# A nanobody against a DUF3253 domain

Target, a DUF3253 domain-containing protein from Methylovirgula sp. 4M-Z18: MDDILIAMCADVGAEKTIDPIAAAKAAGEARGGDELAWRSLLTEVRQTAVGLARQGKLVIYRKGKPADPDDFRGVYRIGLPRSE

Starting nanobody, numbered sequentially along its chain: QVQLVESGGGSVQAGGSLRLSCAASGNLSSFPLVGWFRQAPGKEREGVAALLIRQGSTYYADSVKGRFTVSLDNAKNTVYLQMNSLKPEDTALYYCAAHARSPGGSIDTYGVKFYWGQGTQVTVSA

Here is the predicted structure of the unmutated complex.
């Protein structure tokens, strides 16, 4: 899961972000699941994104701004760290 | 489209080595991720080793770190998996995979697709 999220974020570049649903769909395919397998993976995607954000490897974004990986709710996106 | 063909699988005793090859019909260096996955009987398919092409970074499953090495030969359009110090638990069907956006899709909407080979069997005897 870590490798998939990082690869997807790197593919779009630091100027863009990815949808957690897209990450879940990629993980479902990698695990050999059907087209609906991603629905059960959304929690794991969130947990993985939070873990990577805590390590400084990725950033959780809400409404285009970095969010606290330990305290956020609602719709989010995942991306690379930008210059800070 | 890309077609992937694995080779180099076989049977080996524990402690032995094998080198898997994955020849591609398309340009592997254009993909964000190229790597190796494996599936043992009764288990989910798992990532073994990955090469993030644009970053030059490698990723390994914890169970294979220090024993396996992934590499890419751009001139031959081939990705390799060097497997050393093999253990019986490494027994699996090994797949080469390339990870890219699907035609007409984007990462924002579900545009990611894996291209898979047919797999090559690796069997490690105690």
């Amino acid at each position: 899961m870590d490798d998939i999220l990082i690869a997807m974020c790197a593919d779009v570049g630091a100027e863009k972000t990815i949808d957690p649903i897209a990450a879940a769909k990629a993980a479902g395919e990698a695990r050999g699941g059907d087209e609906l397998a991603w629905r059960s993976l959304l929690t794991e995607v969130r947990q993985t994104a939070v873990g990577l954000a805590r390590q400084g490897k990725l950033v959780i974004y809400r409404k285009g701004k970095p969010a606290d990986p330990d305290d956020f709710r609602g719709v989010y996106r995942i991306g690379l760290p930008r210059s800070e | 489209q890309v077609q992937l063909v694995e080779s180099g699988g076989g049977s080996v005793q524990a402690g032995g080595s094998l080198r898997l090859s994955c020849a591609a019909s398309g340009n592997l260096s254009s993909f964000p991720l190229v790597g190796w996955f494996r599936q043992a009987p009764g288990k989910e398919r798992e990532g073994v080793a990955a090469l993030l092409i644009r970053q030059g970074s490698t990723y390994y499953a914890d169970s294979v770190k220090g024993r396996f090495t992934v590499s890419l030969d751009n001139a031959k359009n081939t990705v390799y998996l060097q497997m050393n110090s093999l253990k019986p638990e490494d027994t699996a069907l090994y797949y080469c995979a390339a990870h890219a956006r699907s035609p007409g899709g984007s990462i924002d909407t579900y545009g990611v697709k894996f291209y898979w080979g047919q797999g090559t069997q690796v069997t490690v005897s105690a």

The target site was mostly helical, spanning Asp2 to Val12 and Ile21 to Arg31, with neighboring loop residues and Arg77 on a strand. Every binding verdict here rests on computed structures and their computed interfaces, not on measurement.

## 1. Positions 33 and 52

We begin with leucine 33 to phenylalanine in CDR1 and leucine 52 to tyrosine in CDR2. The starting design had no reliable placement on the target, so neither leucine had known partners. The variant was predicted to grip more loosely. It too lacked a dependable pose, leaving the loss unexplained.

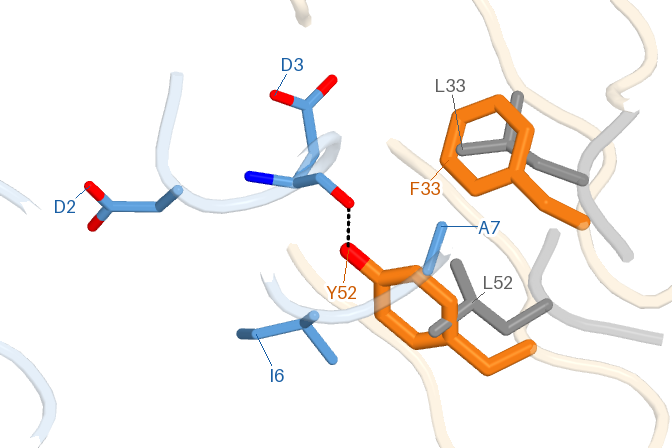
Leucine 33 to phenylalanine and leucine 52 to tyrosine near target Asp2, Asp3, Ile6 and Ala7, with old side chains gray, new ones orange and the target blue. The close-ups each come from a single predicted structure, whose polar contacts are dashed; the text goes by what most predictions agree on, which may be fewer bonds.

## 2. Position 112

Next came valine 112 to phenylalanine in CDR3, again from the unplaced starting design. Its predicted binding was superior, and the change was kept. A credible pose emerged, with the ring against target Met8, Asp11 and Val12. A broad nonpolar face probably covered this partly greasy patch better than valine could.

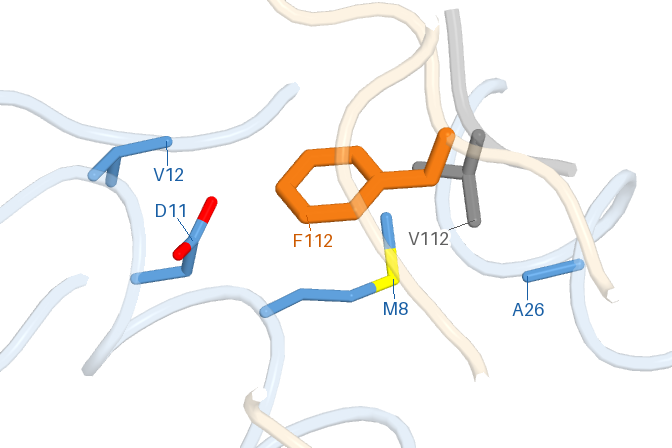
Valine 112 to phenylalanine, with target Met8, Asp11, Val12 and Ala26.

## 3. Position 105

Glycine 105 to serine altered a CDR3 residue with no lasting target contact. The change was modelled as binding-neutral and left behind. Serine found no partner either.

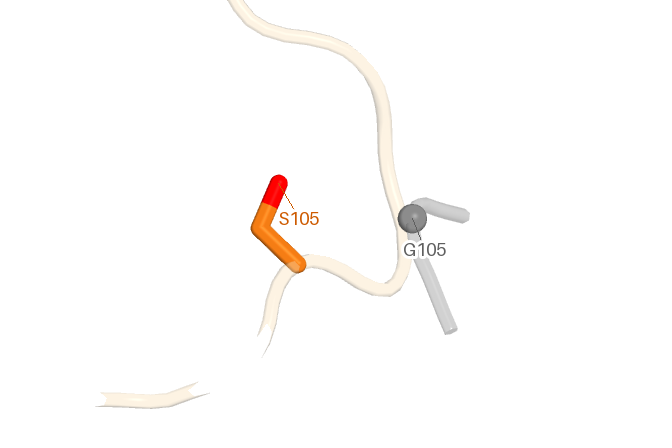
Glycine 105 to serine, with no target residue near enough to draw.

## 4. Positions 99 and 100

Histidine 99 to leucine came with alanine 100 to serine, both in CDR3. His99 had rested on target Met8, while Ala100 had no regular partner. Predicted affinity improved greatly, and both changes were carried forward.

Yet Leu99 only grazed target Met8 and Ala26, and Ser100 made no consistent contact. The gains lay elsewhere: binder Ala50 met target Asp3, while the binder's Asp108 backbone and Trp116 hydrogen-bonded to target Arg77 and Glu29, respectively. Perhaps the loop settled differently, though neither change can be credited alone.

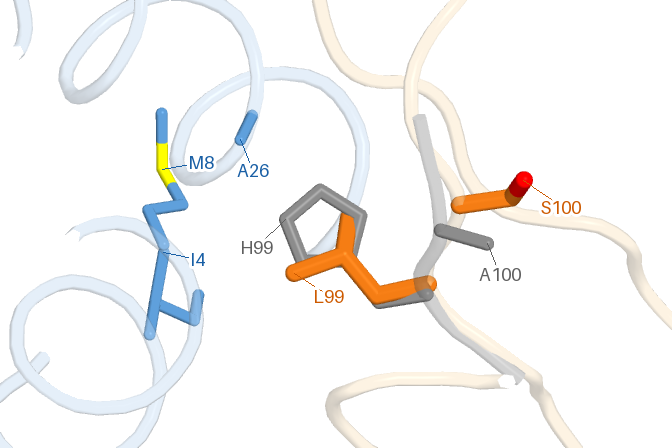
Histidine 99 to leucine and alanine 100 to serine, with target Ile4, Met8 and Ala26.

## 5. Positions 55 and 112

Glutamine 55 to methionine, in CDR2, accompanied phenylalanine 112 to tryptophan. Gln55 had brushed target Ala10, and Phe112 had covered the Met8 patch. Computed affinity stayed about level, and neither was kept.

Met55 lay against target Ile6 and Ala10. Trp112 contacted target Met8, Val12 and Ala22 and hydrogen-bonded to Asp11, but binder Arg101 lost target Val12. Gains and losses may have cancelled.

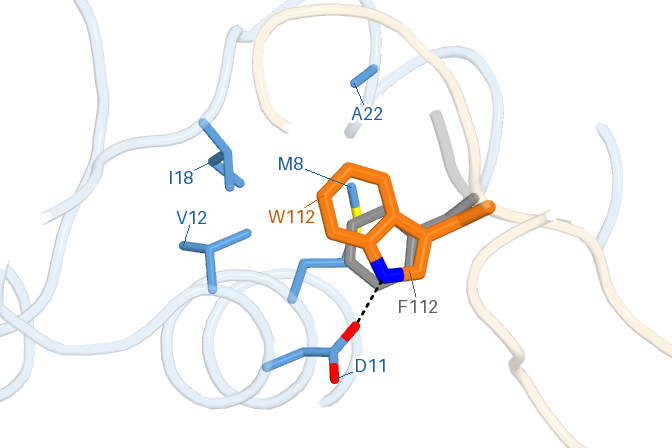
Phenylalanine 112 to tryptophan, with target Met8, Asp11, Val12, Ile18 and Ala22.

## 6. Position 101

Now take arginine 101 to serine, in CDR3. The arginine had formed a salt bridge with target Asp11, hydrogen-bonded to its backbone and leaned on Val12. The variant was expected to hold more loosely than the best design so far, and was dropped.

Serine offered just a hydrogen bond to Asp11, probably lacking the charge and reach for more. Binder Asp108 and Tyr110 also lost target Arg77 and Lys16, respectively.

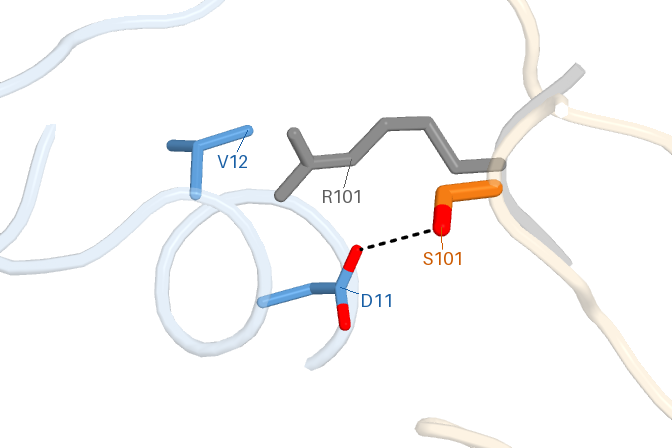
Arginine 101 to serine, with target Asp11 and Val12.

## 7. Position 108

Aspartate 108 to serine changed a CDR3 residue whose backbone bonded to target Arg77. Modelled binding was essentially indistinguishable, so aspartate stayed. The hydrogen bond survived, suggesting that the negative charge mattered little.

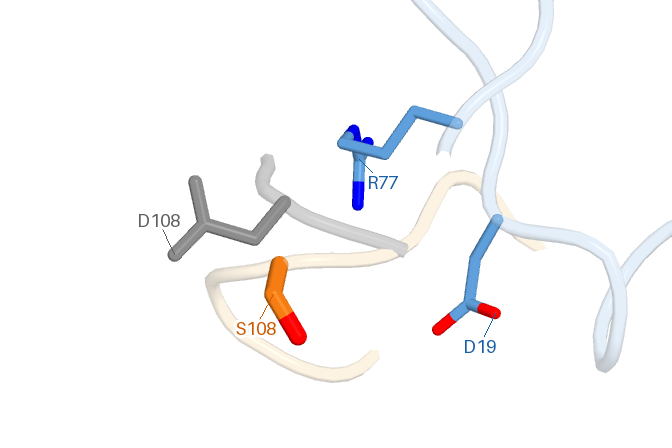
Aspartate 108 to serine, with target Asp19 and Arg77.

## 8. Position 112

Phenylalanine 112 to asparagine replaced the ring lying on target Met8, Asp11 and Val12. This strongly disfavored predicted binding and was discarded.

Asn112 touched target Ala26 instead, while binder Arg101 and Tyr110 lost their packing on target Val12 and Lys16. A small polar amide presumably could neither cover the patch nor support its neighbors.

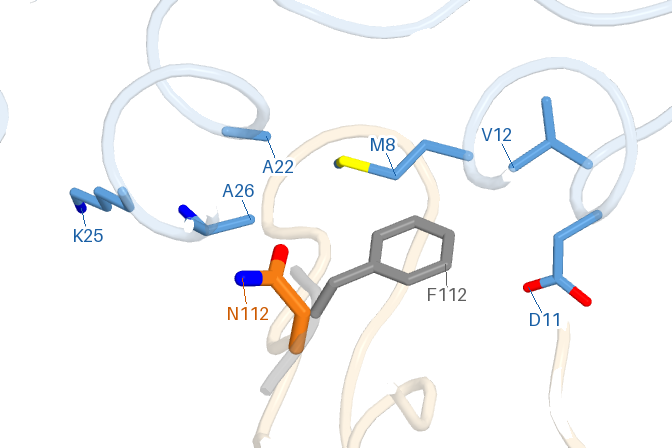
Phenylalanine 112 to asparagine, with target Met8, Asp11, Val12, Ala22, Lys25 and Ala26.

## 9. Position 114

Further along CDR3 came phenylalanine 114 to histidine. Phe114 had nestled against target Ile4, Glu29 and Ala30, its backbone bonded to Glu29. Computed affinity was greatly diminished, so phenylalanine remained.

Histidine added a hydrogen bond to Glu29 but lost Ile4. Nonpolar contact apparently counted for more here than another polar bond.

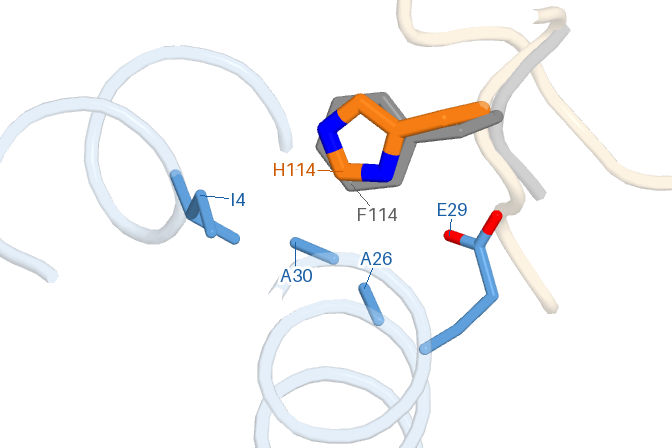
Phenylalanine 114 to histidine, with target Ile4, Ala26, Glu29 and Ala30.

## 10. Positions 32 and 112

Proline 32 to phenylalanine, in CDR1, was paired with phenylalanine 112 to leucine. Pro32 had sat on target Ala7 and Asp11, and Phe112 on the Met8 patch. Predicted affinity fell steeply, and both were rejected.

No trustworthy pose remained. Crowding at 32 or thinner coverage at 112 could have been responsible.

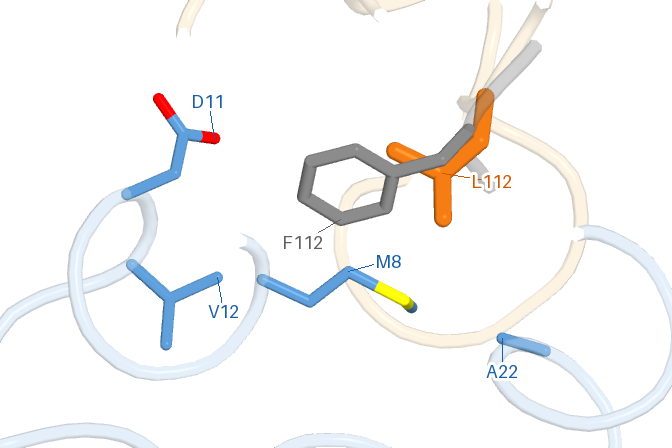
Phenylalanine 112 to leucine, with target Met8, Asp11, Val12 and Ala22.

## 11. Position 109

Consider threonine 109 to tyrosine in CDR3, where threonine had only skimmed target Asp19 and Arg77. The variant was predicted to grip more tightly and became the best design so far. Tyrosine settled against target Asp19 and Ala22, its ring plausibly spanning a gap that threonine could not.

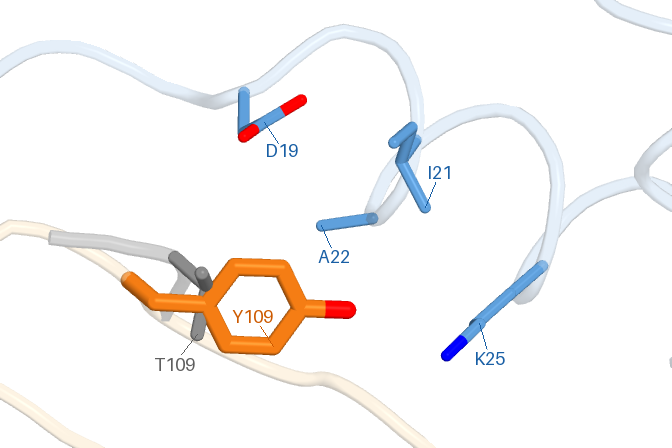
Threonine 109 to tyrosine, with target Asp19, Ile21, Ala22 and Lys25.

## 12. Position 110

Next door came tyrosine 110 to tryptophan. Tyr110 had pressed against target Val12 and Lys16. Modelled binding proved inferior, so tyrosine stayed. Tryptophan touched the same residues, and the contacts did not explain the loss.

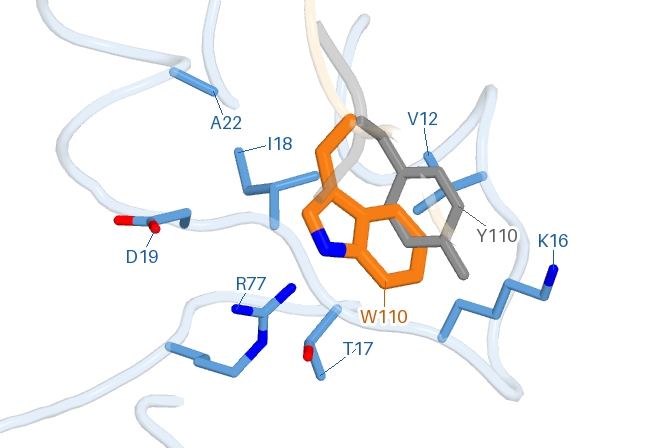
Tyrosine 110 to tryptophan, with target Val12, Lys16, Thr17, Ile18, Asp19, Ala22 and Arg77.

## 13. Positions 101 and 109

Arginine 101 to tyrosine was combined with tyrosine 109 to glutamate. Arg101 had held target Asp11 and Val12, and Tyr109 target Asp19 and Ala22. The pair heavily disfavored computed binding and was abandoned.

Tyr101 scarcely reached Asp11, Glu109 had no stable partner, and the bond to target Arg77 disappeared. Binder Leu52 and Phe114 gained target Asp3 and Ala26, respectively, apparently too little to replace a salt bridge and a packed ring.

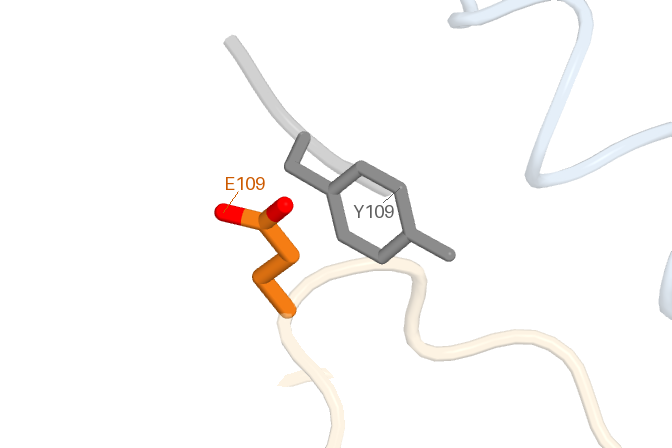
Tyrosine 109 to glutamate, with the old binder overlaid on the new pose and no target residue near enough to draw.

## 14. Positions 101 and 112

Arginine 101 to phenylalanine came with phenylalanine 112 to tyrosine. Both original residues had contacted target Asp11 and Val12, and Phe112 also Met8. Predicted affinity diminished, and neither was adopted.

Tyr112 preserved the packing and added a hydrogen bond to Asp11, which Phe101 hardly touched. Binder Asp108 and Tyr109 lost target Arg77 and Asp19, respectively. The missing salt bridge was a likely cause, though not isolated here.

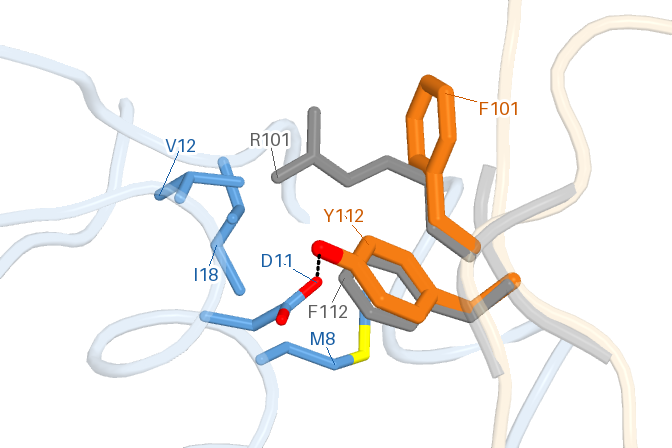
Arginine 101 to phenylalanine and phenylalanine 112 to tyrosine, with target Met8, Asp11, Val12 and Ile18.

## 15. Position 50

Alanine 50 to serine altered a CDR2 residue resting on target Asp3. Expected affinity stayed roughly where it was, and alanine remained. Serine hydrogen-bonded to Asp3, which binder Leu52 now also touched. The bond may merely have replaced one with water.

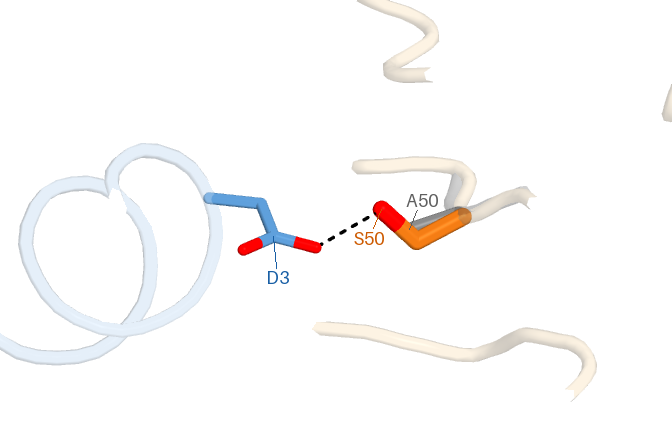
Alanine 50 to serine, with target Asp3.

## 16. Position 109

Tyrosine 109 to lysine exchanged the ring on target Asp19 and Ala22 for a positive charge. The variant was modelled to hold more loosely and was set aside.

Lysine formed no lasting contact, even with Asp19, and binder Asp108 lost target Arg77. This spot seemed to reward packing over charge.

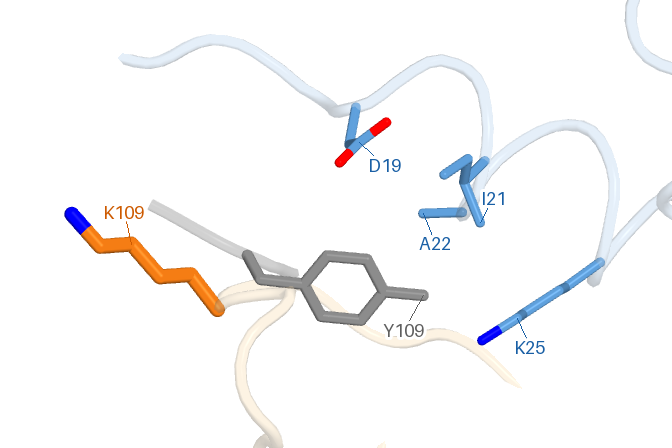
Tyrosine 109 to lysine, with target Asp19, Ile21, Ala22 and Lys25.

## 17. Position 59

Tyrosine 59 to phenylalanine removed the hydroxyl from a CDR2 ring lying on target Asp3 and Ile6. Predicted binding was much the same, so tyrosine stayed. Phenylalanine kept both contacts and added target Asp2, suggesting the hydroxyl was dispensable.

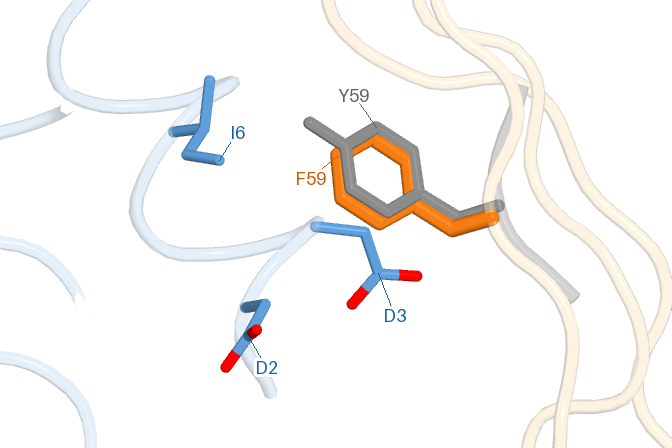
Tyrosine 59 to phenylalanine, with target Asp2, Asp3 and Ile6.

## 18. Position 108

Aspartate 108 to glycine removed the side chain from the residue bonded to target Arg77. The change was computed to be binding-neutral and was not kept. As with serine, the bond persisted, consistent with its needing only the backbone.

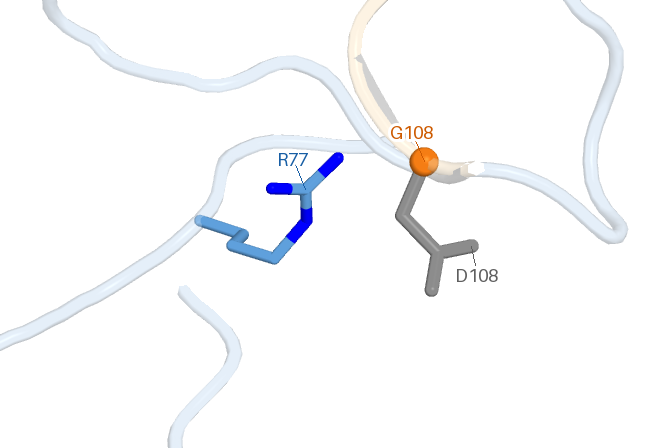
Aspartate 108 to glycine, with target Arg77.

## What this target wants

The best design overall was variant 11, carrying Leu99, Ser100, Tyr109 and Phe112. It had a confidently modelled interface and far better predicted binding than the start.

Final sequence: QVQLVESGGGSVQAGGSLRLSCAASGNLSSFPLVGWFRQAPGKEREGVAALLIRQGSTYYADSVKGRFTVSLDNAKNTVYLQMNSLKPEDTALYYCAALSRSPGGSIDYYGFKFYWGQGTQVTVSA

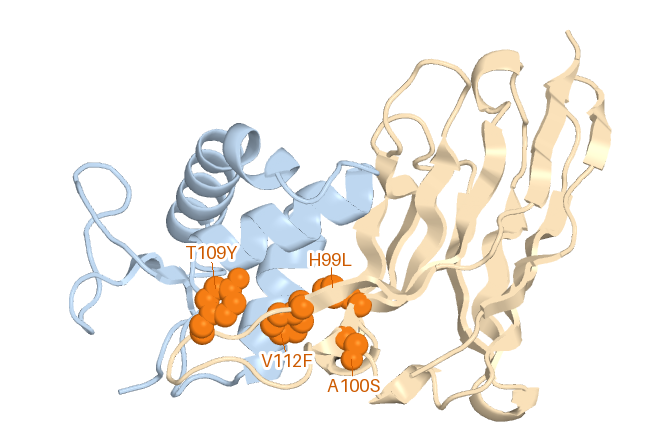
The final complex, with target pale blue, binder pale orange and side chains differing from the start as orange spheres.

The predictions favored a CDR3 rich in rings: Phe112 on target Met8 and Val12, Phe114 on target Ile4 and Ala30, Tyr109 on target Asp19 and Ala22, and Tyr110 on target Val12 and Lys16. They also favored the long, positive Arg101 at target Asp11, and Leu99 with Ser100 as a pair.

Around that core, binder Pro32, Leu33, Leu52 and Tyr59 covered the target's first helix, and Arg54 formed another salt bridge to Asp11. Framework Phe37, Arg45 and Trp116 met the target between Glu29 and Arg31. Binder positions 50, 59, 105 and 108 tolerated the modest changes tried.

The predictions argued against losing Arg101, small polar replacements at 112 or 114, charge at 109 and tryptophan at 110. Extra hydrogen bonds brought no evident gain, so the modelled preference was to preserve nonpolar packing and the Arg101 salt bridge first.